What makes a better nanobody against HypA

The target is the hydrogenase maturation factor HypA from a Chloroflexota bacterium.

Target sequence: MHELGIAQEMLKVALEYATKNNASHITQFSVAMSAAADESEESLKFHFEHVTRGTIAEGARVDITRVPVPVKCLECGNDFEWTPELIACPKCASPRIRALPQDEFKLTSIEVE

Starting nanobody, numbered sequentially along the chain: QVQLQESGGGLVQAGGSLRLSCVASGRTYSNGNMVWFRQAPGKERKFVAAIRKDRTAYAESVKGRFTISRDNAKNTVHLQMNSLKPEDTAVYYCHSLYLLYNGEYWGKGTQVTVSS

The two are predicted to dock like this:
């Protein structure tokens, strides 16, 4: 499942970071989630609760921020920020748009003790 | 990867109606746009109608005559074309864009021919 793999990878990165900093617990994950991602925030949080059981991150809060998608219109070249409310380019009304490189999910920070 | 398959094209007299269907198979996402384009002989491919969730958009030349709708349970998009005109003659393409993967997908097209 795509969401489970994402949560597992973020946990791995977080545990490596916490170990390097001699932390005893991870209390919060801060995650940037693309506005274009299909997954719900609730689904991602559910998978975090599952994968953190038995680790120093068990019980950690998950703070999710939805971030806009930078896109380029393939018809007129307009650069803009896509949000779910947009169906087409605001300049030329073309629905042909392409996302600029970005991560679907990004672990932006963790809080530790 | 996504595959798109159009159907429902054909020959119809001016004033008639056709209903096009586009079935998506493979990996699909509910946040993607499903779009109809058309290409008349010797012309560039042009936007016709788009749908995402409950929002729709139409090219001015088809407003009031064409209606786009979506059945997410069947991963199918429909284009109801009424009051057809000879200038609606084109190959109609189903298009899908999945932004995070930059997956731009096109069907092979279905021919619509409107005779006068």
């Amino acid at each position: 499942m795509h969401e489970l793999g994402i949560a597992q990878e973020m946990l791995k990165v977080a545990l490596e970071y916490a170990t390097k900093n001699n932390a005893s617990h991870i209390t919060q994950f801060s995650v940037a989630m693309s506005a274009a991602a299909d997954e719900s925030e609730e689904s991602l949080k559910f998978h975090f609760e599952h994968v953190t059981r038995g680790t120093i991150a068990e019980g950690a809060r998950v703070d999710i921020t939805r971030v806009p998608v930078p896109v380029k219109c393939l018809e007129c070249g307009n650069d803009f920020e896509w949000t779910p409310e947009l169906i087409a380019c605001p300049k030329c009304a073309s629905p042909r748009i392409r996302a600029l490189p970005q991560d679907e999910f990004k672990l932006t920070s963790i809080e530790v003790e | 990867q996504v595959q798109l398959q159009e159907s429902g094209g054909g020959l119809v007299q001016a004033g008639g109606s056709l209903r096009l269907s586009c079935v998506a198979s493979g990996r699909t996402y509910s946040n993607g746009n499903m779009v109809w384009f058309r290409q008349a002989p010797g012309k560039e491919r042009k936007f016709v109608a788009a749908i995402r969730k409950d929002r729709t958009a139409y090219a001015e030349s088809v407003k009031g005559r064409f209606t786009i709708s979506r059945d997410n349970a069947k991963n199918t998009v429909h284009l109801q074309m009424n009051s057809l005109k000879p200038e609606d003659t084109a190959v109609y393409y189903c298009h899908s864009l999945y932004l995070l993967y930059n997956g731009e997908y096109w069907g092979k097209g279905t021919q619509v021919t409107v005779s006068s």

All structures and binding effects described here are computed, and none has been measured.

The first mutant changes the binder from T to N at position 28 in CDR1, R to M at 52 and R to W at 55 in CDR2, and Y to L at 101 in CDR3. The reference, meaning the best design so far, is the starting nanobody. The model cannot place it reliably on HypA, so the old residues have no known partners. The mutant ranks worse and is dropped. Its placement is also uncertain, leaving no contacts to explain the result.

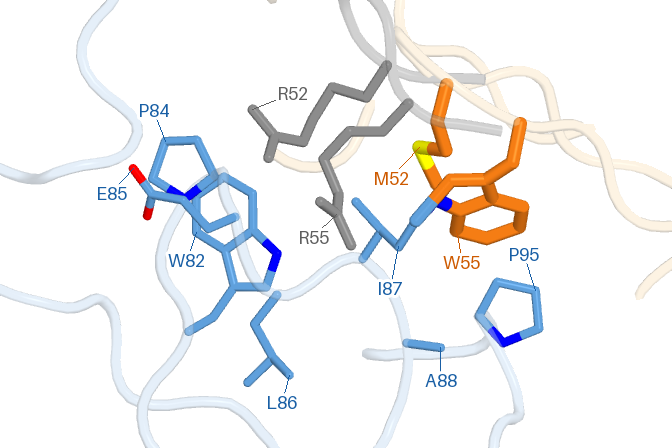
Binder substitutions R to M at 52 and R to W at 55 near target W82, P84 and E85, with old side chains gray, new ones orange and target residues blue. These views use one predicted model apiece and draw its polar contacts as dashes; the text counts only contacts that most of the models share.

Next, binder T28, with no established partner, is changed to Y on its own. The substitution is predicted to be neutral and is not kept. The larger aromatic side chain leaves the binding mode unresolved.

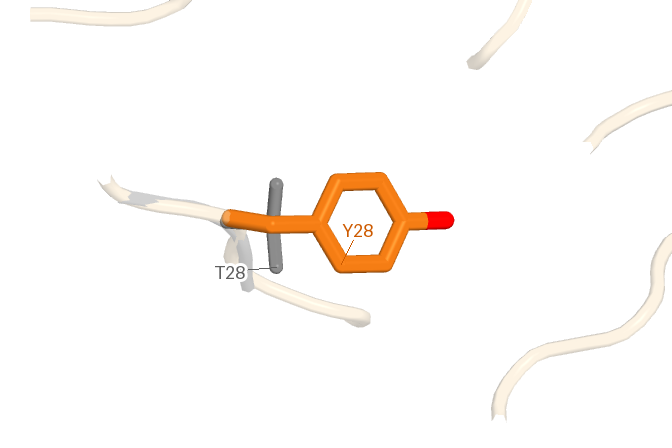
T to Y at binder position 28, with no target residue close enough to draw.

Another mutant combines Y to K at binder position 29 in CDR1, A to R at 50 and A to N at 57 in CDR2, and L to H at 99 in CDR3. None of the old residues has a dependable contact. By the model, this mutant is less likely to bind. It has no settled position either, and no single substitution can be blamed.

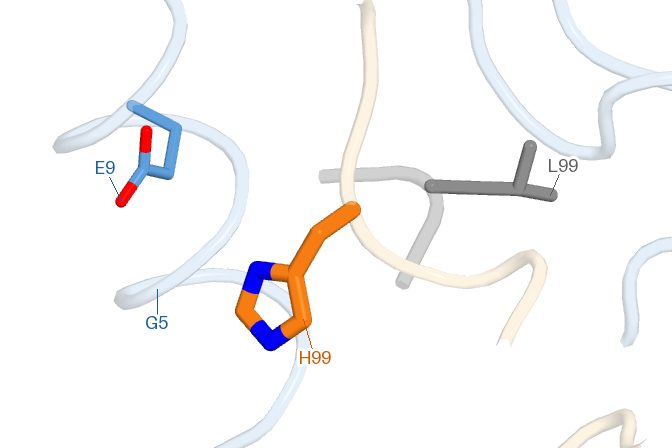
L to H at binder position 99 near target G5 and E9, with the old binder laid onto the new pose.

Again from the starting nanobody, N goes to I at position 33 in CDR1, while CDR3 takes L to I at 99, L to Y at 100 and E to A at 104. What these residues originally touch is unknown. The set is predicted to be deleterious and is discarded. No trustworthy interface emerges to show why.

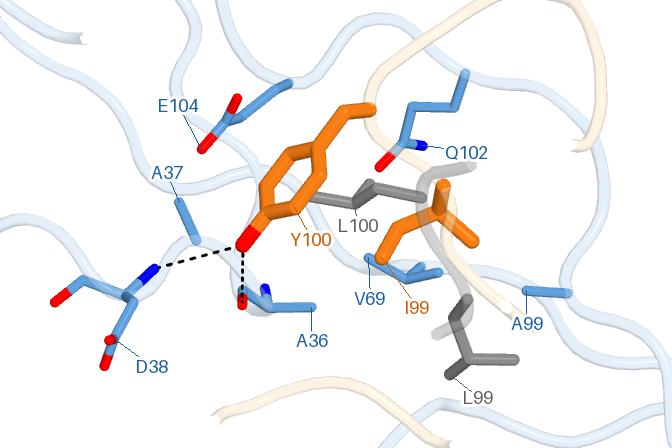
L to Y at binder position 100 and L to I at 99, with target A36, A37, D38 and V69.

L to Q at binder position 97 puts a polar amide in place of a CDR3 leucine with no assigned partner. The mutant ranks about level with the reference, which stays. Q97 does form a modelled hydrogen bond to the backbone of target I97, but that bond brings no evident advantage.

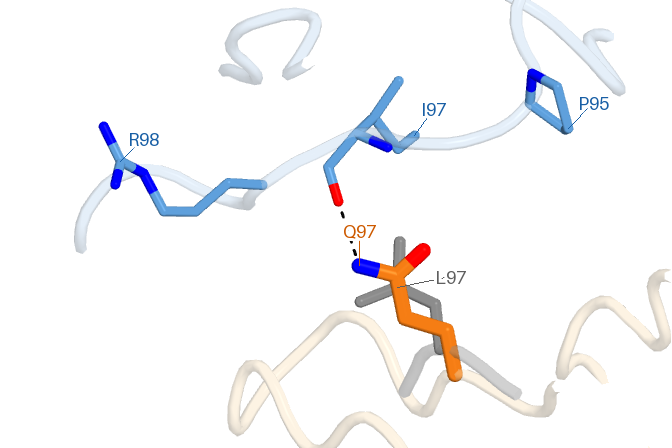
L to Q at binder position 97, with target P95, I97 and R98.

The same unplaced binder L97 is then changed to I, a branched isomer. This is predicted to be neutral. The model remains unsure where the nanobody sits, so the packing of the two shapes cannot be compared.

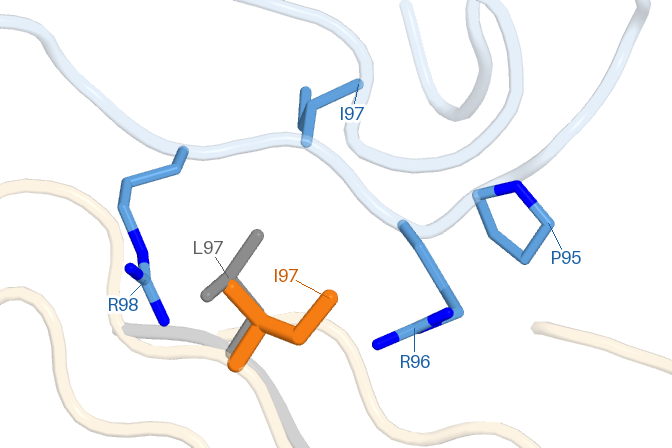
L to I at binder position 97, beside target P95 through R98.

E to D at binder position 104 shortens an acidic CDR3 side chain whose partners are undetermined. The mutant is about as likely to bind as the reference, by the model. It keeps the charge, yields no clear interface and is set aside.

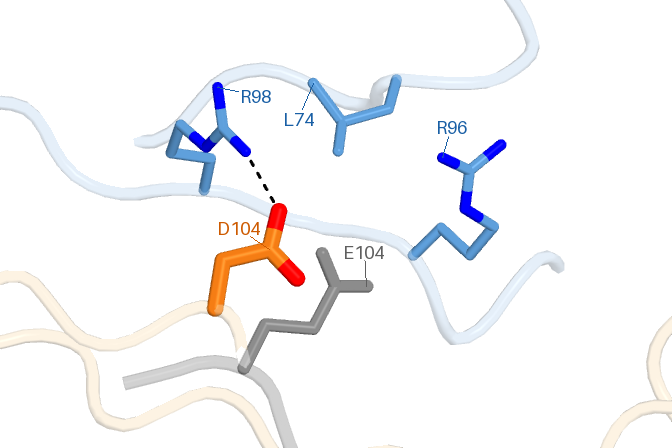
E to D at binder position 104, with target L74, R96 and R98.

In CDR1, S to R at binder position 30 replaces a small residue, so far without a known contact, with a long positive one. The ranking is essentially unchanged. The added charge does not settle the nanobody onto the target.

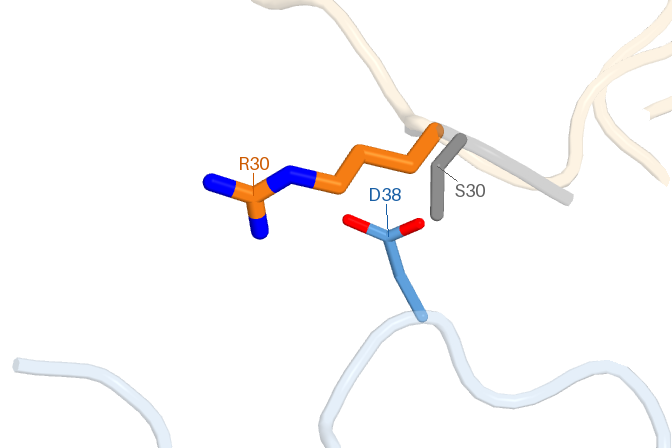
S to R at binder position 30, with target D38.

S to A at position 30 instead removes the hydroxyl of that same binder serine. This too is predicted to be neutral, with the placement still uncertain. Neither substitution at 30 is kept.

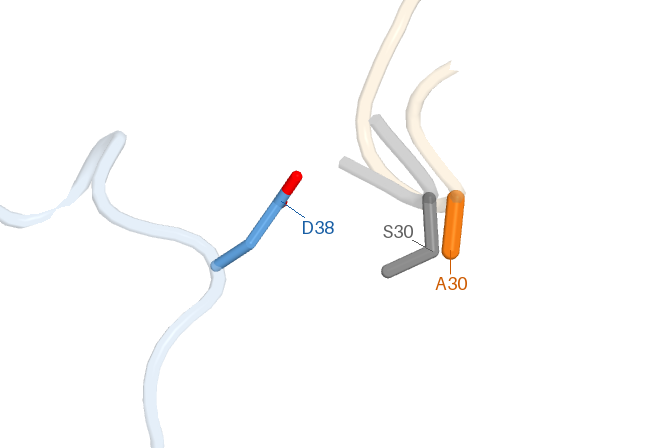
S to A at binder position 30, with target D38.

The following mutant carries R to W at binder position 27, S to T at 30, L to F at 99 and E to M at 104, all at sites lacking reliable contacts. It ranks worse than the reference. The loops become more hydrophobic without finding a definite site, and the cause of the decline is unclear.

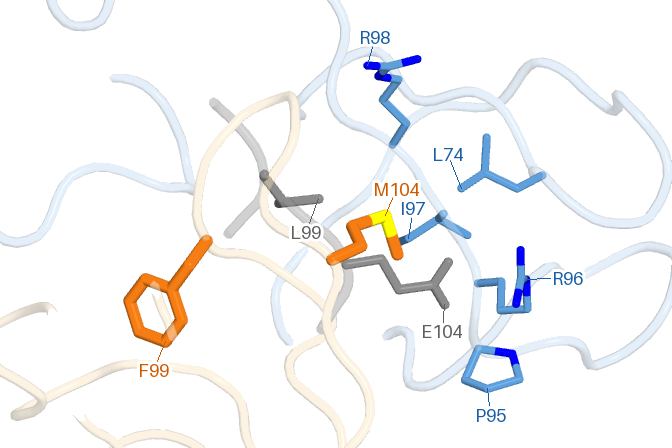
L to F at binder position 99 and E to M at 104 near target R96, I97 and R98, with the old binder laid onto the new pose.

L to Y at binder position 97 gives an aromatic ring to a site that has no firm contacts in the reference. The model finds the mutant neither more nor less likely to bind, and cannot place it convincingly. The starting nanobody remains the reference.

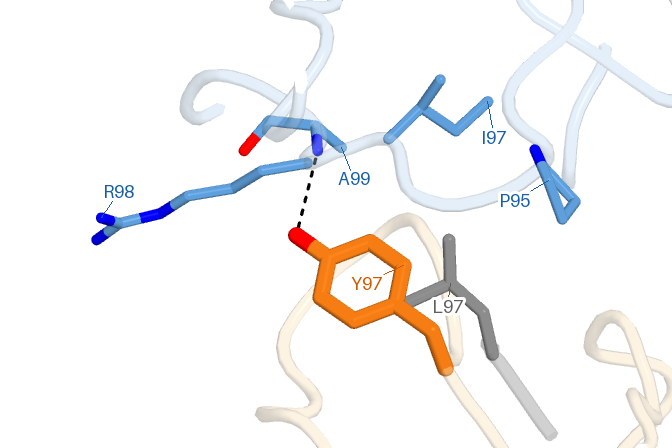
L to Y at binder position 97, with target P95, I97, R98 and A99.

L to R at binder position 100 puts a positive charge in CDR3, where the leucine has no identified partner. The mutant is far more likely to bind, by the model, and becomes the reference. The nanobody now has a defined position. R100 lies against target A37 and E104 and forms salt bridges with target D38, E39 and E104. Arginine spreads its charge over a broad group that can engage several carboxylates, so it probably anchors the loop in this acidic cluster as leucine cannot. Because the substitution is made alone, the gain can be credited to it.

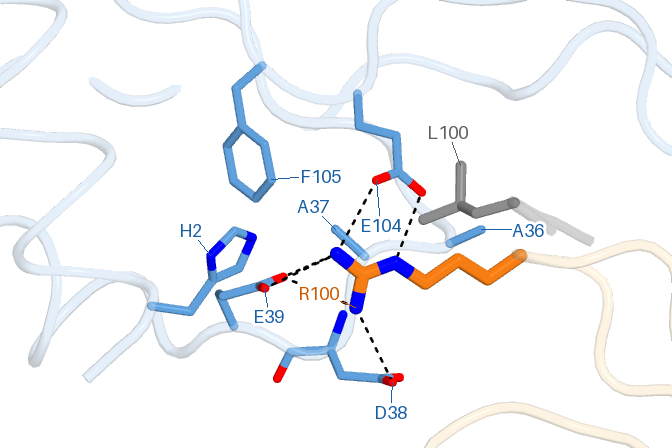
L to R at binder position 100, with target A37, D38, E39 and E104.

With R100 in place, R goes to Y at binder position 52. The arginine rests against target P84 and hydrogen bonds to its backbone. This mutant ranks worse and is not kept. Y52 contacts target W82, P84 and I87, a reasonable setting for an aromatic ring, but the hydrogen bond is gone. In this background, the added packing may not make up for that loss.

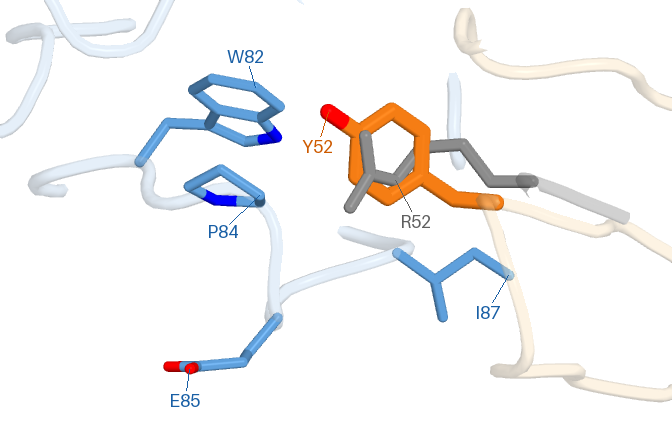
R to Y at binder position 52, with target W82, P84, E85 and I87.

L to Y at binder position 99 alters a leucine nestled among target V69, V71, W82, I97, R98 and A99. The substitution is predicted to be strongly deleterious, and the nanobody loses its defined placement. This largely hydrophobic patch, formed by target strands, seems to suit the size and shape of leucine. Tyrosine is probably too bulky, and its hydroxyl would be costly to bury.

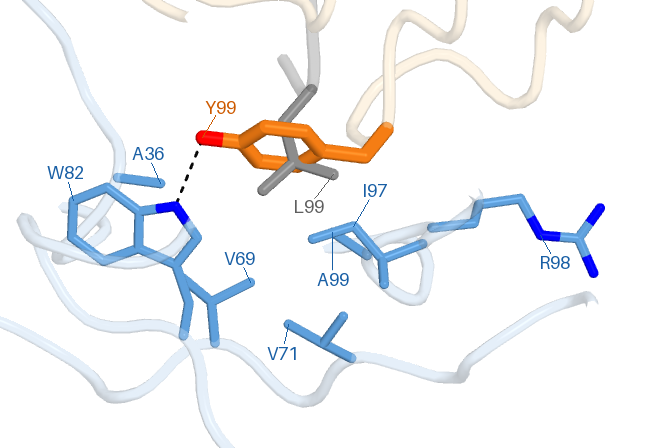
L to Y at binder position 99, with target V69, V71, W82, I97 and A99.

The next mutant makes S to N at binder position 30, L to Y at 97, Y to F at 98 and N to P at 102. In the reference, S30 has no consistent contact, L97 touches target I97, and Y98 hydrogen bonds to target D38. Binder N102 lies along target R98 and A99 and hydrogen bonds to the backbone of A99. The mutant ranks far worse, and no reliable binding mode survives. Phenylalanine lacks the tyrosine hydroxyl, while proline cannot donate a hydrogen bond and restricts the loop. Either could matter, as could the bulk at 97, but their effects cannot be separated.

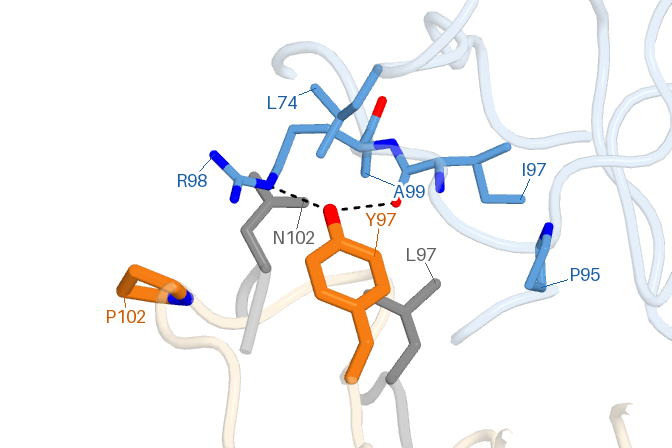
L to Y at binder position 97 and N to P at 102, with target I97, R98 and A99.

R to Y at binder position 52 returns, together with R to T at 55, G to R at 103 and E to D at 104. In the reference, R52 and R55 touch target P84 and E85 respectively, each hydrogen bonding to its partner's backbone. Binder G103 has no steady partner, and binder E104 forms a salt bridge with target R96. The combination is predicted to be strongly beneficial, and all its substitutions enter the reference.

Y52 again meets target W82, P84 and I87, but now T55 supplies a hydrogen bond to the P84 backbone while touching target E85 and I87. Binder R103 and D104 make no lasting target contact, so the salt bridge is lost. Elsewhere, binder A50 gains contact with target P95 and binder F37 loses it, while binder N33 loses a hydrogen bond to the backbone of target I87 and binder A57 loses contact with that residue. One plausible reading is that T55 restores the bond that Y52 alone gives up, letting the ring's packing pay off. No mutant isolates that pairing, so the credit belongs to the whole set.

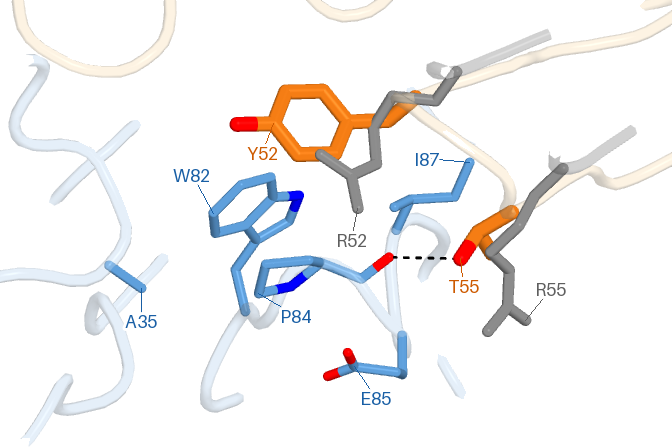
R to Y at binder position 52 and R to T at 55, with target W82, P84, E85 and I87.

From this reference, the binder takes N to L at position 33, V to F at 35, Y to G at 98 and L to I at 99. N33 only grazes target W82, I87 and I97, and V35 touches target P95. Y98 leans on and hydrogen bonds to target D38, while L99 occupies the hydrophobic patch. By the model, the mutant is much less likely to bind, and it can no longer be placed with confidence. Glycine removes the side chain that meets D38, phenylalanine may crowd P95, and isoleucine may fit the patch poorly. These are possible contributors, with none tested alone.

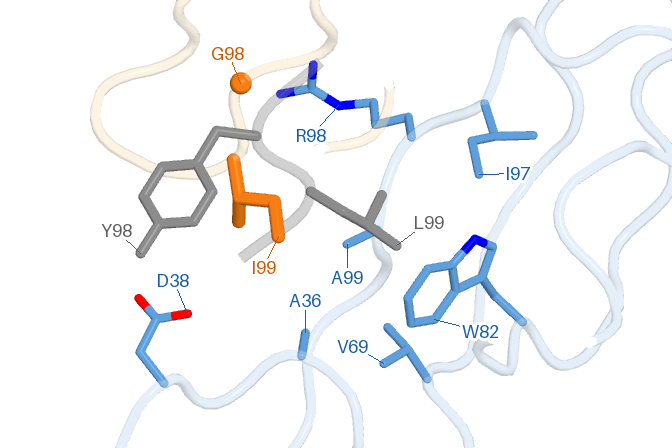
L to I at binder position 99 and Y to G at 98 near target D38, V69 and W82, with the mutant laid onto the earlier design's pose.

Another mutant combines N to I at binder position 33, T to R at 55, A to N at 57 and R to L at 100. Beforehand, N33 brushes target W82, I87 and I97, T55 holds the P84 backbone, A57 just reaches target A88, and R100 bridges the acidic cluster. The mutant ranks worse and is dropped.

Binder I33 now contacts target W82, and N57 contacts target I87. R55 trades the backbone hydrogen bond for a salt bridge with target E85. L100 touches target A36 and E104 but cannot form salt bridges. Binder Y98 also lets go of target D38, which binder S30 and N31 contact instead. Losing the charge at 100 is a likely cost, given its earlier effect alone, though the other changes may contribute.

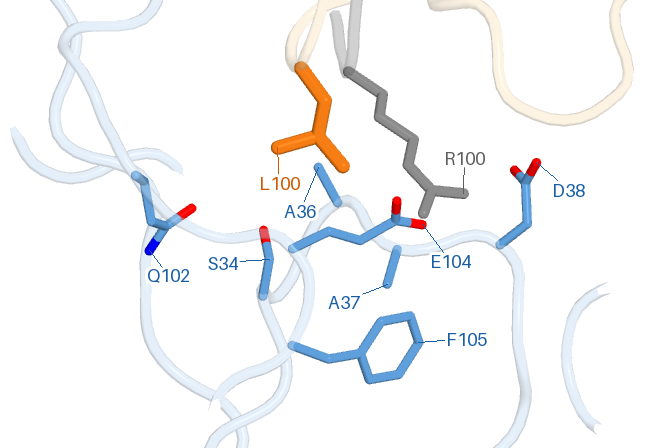
R to L at binder position 100, with target A36, A37, D38 and E104.

N to I at binder position 33 is then made by itself, replacing the asparagine that skims target W82, I87 and I97. The mutant is more likely to bind, by the model, and becomes the reference. I33 sits against target W82, where a hydrocarbon side chain probably suits the indole ring better than a polar amide does. This substitution also appears in two combinations that rank worse, which shows how a group's result can hide the value of one member.

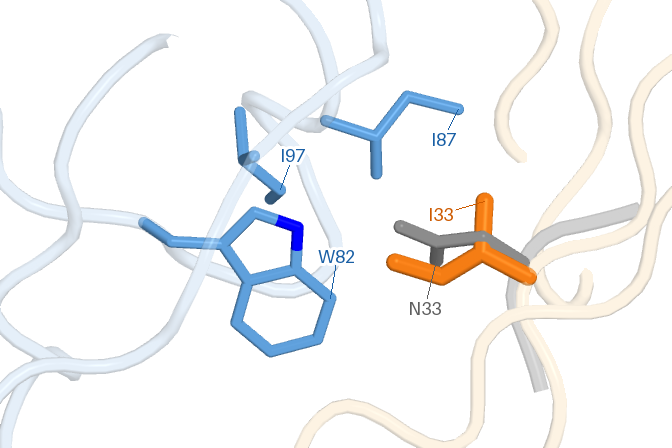
N to I at binder position 33, with target W82, I87 and I97.

This design is the best overall. It ranks far better than the starting nanobody and has a confidently predicted interface. It carries N to I at 33, R to Y at 52, R to T at 55, L to R at 100, G to R at 103 and E to D at 104.

Final sequence: QVQLQESGGGLVQAGGSLRLSCVASGRTYSNGIMVWFRQAPGKERKFVAAIYKDTTAYAESVKGRFTISRDNAKNTVHLQMNSLKPEDTAVYYCHSLYLRYNRDYWGKGTQVTVSS

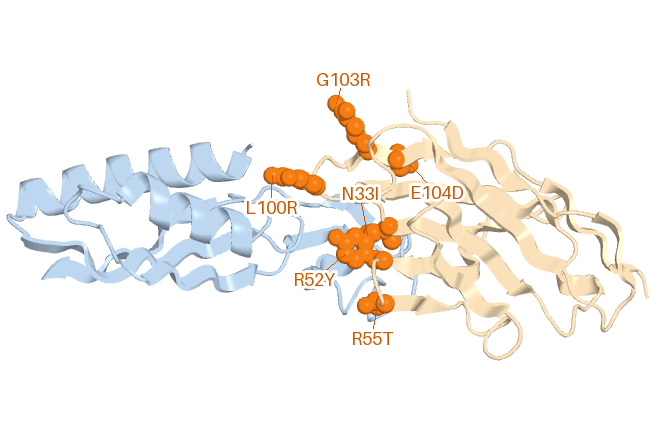
The final complex, with the target pale blue, the binder pale orange and side chains that differ from the start as orange spheres.

Against HypA, the predictions favor a CDR3 that pairs a positive charge with a well-fitted hydrophobic residue. The clearest evidence is for arginine at binder position 100, facing target D38, E39 and E104, and leucine at 99, among target V69, V71, W82, I97 and A99. Around them, the best design keeps hydrogen-bonding side chains at 98 and 102, where tyrosine meets target D38 and asparagine meets the backbone of target A99, along with leucine at 97 against target I97. These are supported by their contacts and by combined substitutions, so their individual importance is less certain.

Beyond CDR3, the predictions favor isoleucine at binder position 33 against target W82. Tyrosine at 52, on target W82, P84 and I87, is favored only in the set that includes threonine at 55, which hydrogen bonds to the P84 backbone. Binder V35, A50 and framework F47 surround target P95, and framework F37 touches target R96 in the final model. Binder positions 103 and 104 show no steady contact. The predictions argue against giving up the charge at 100, putting tyrosine at 99, introducing tyrosine at 52 alone, or stripping hydrogen-bonding groups from CDR3 as part of a larger change.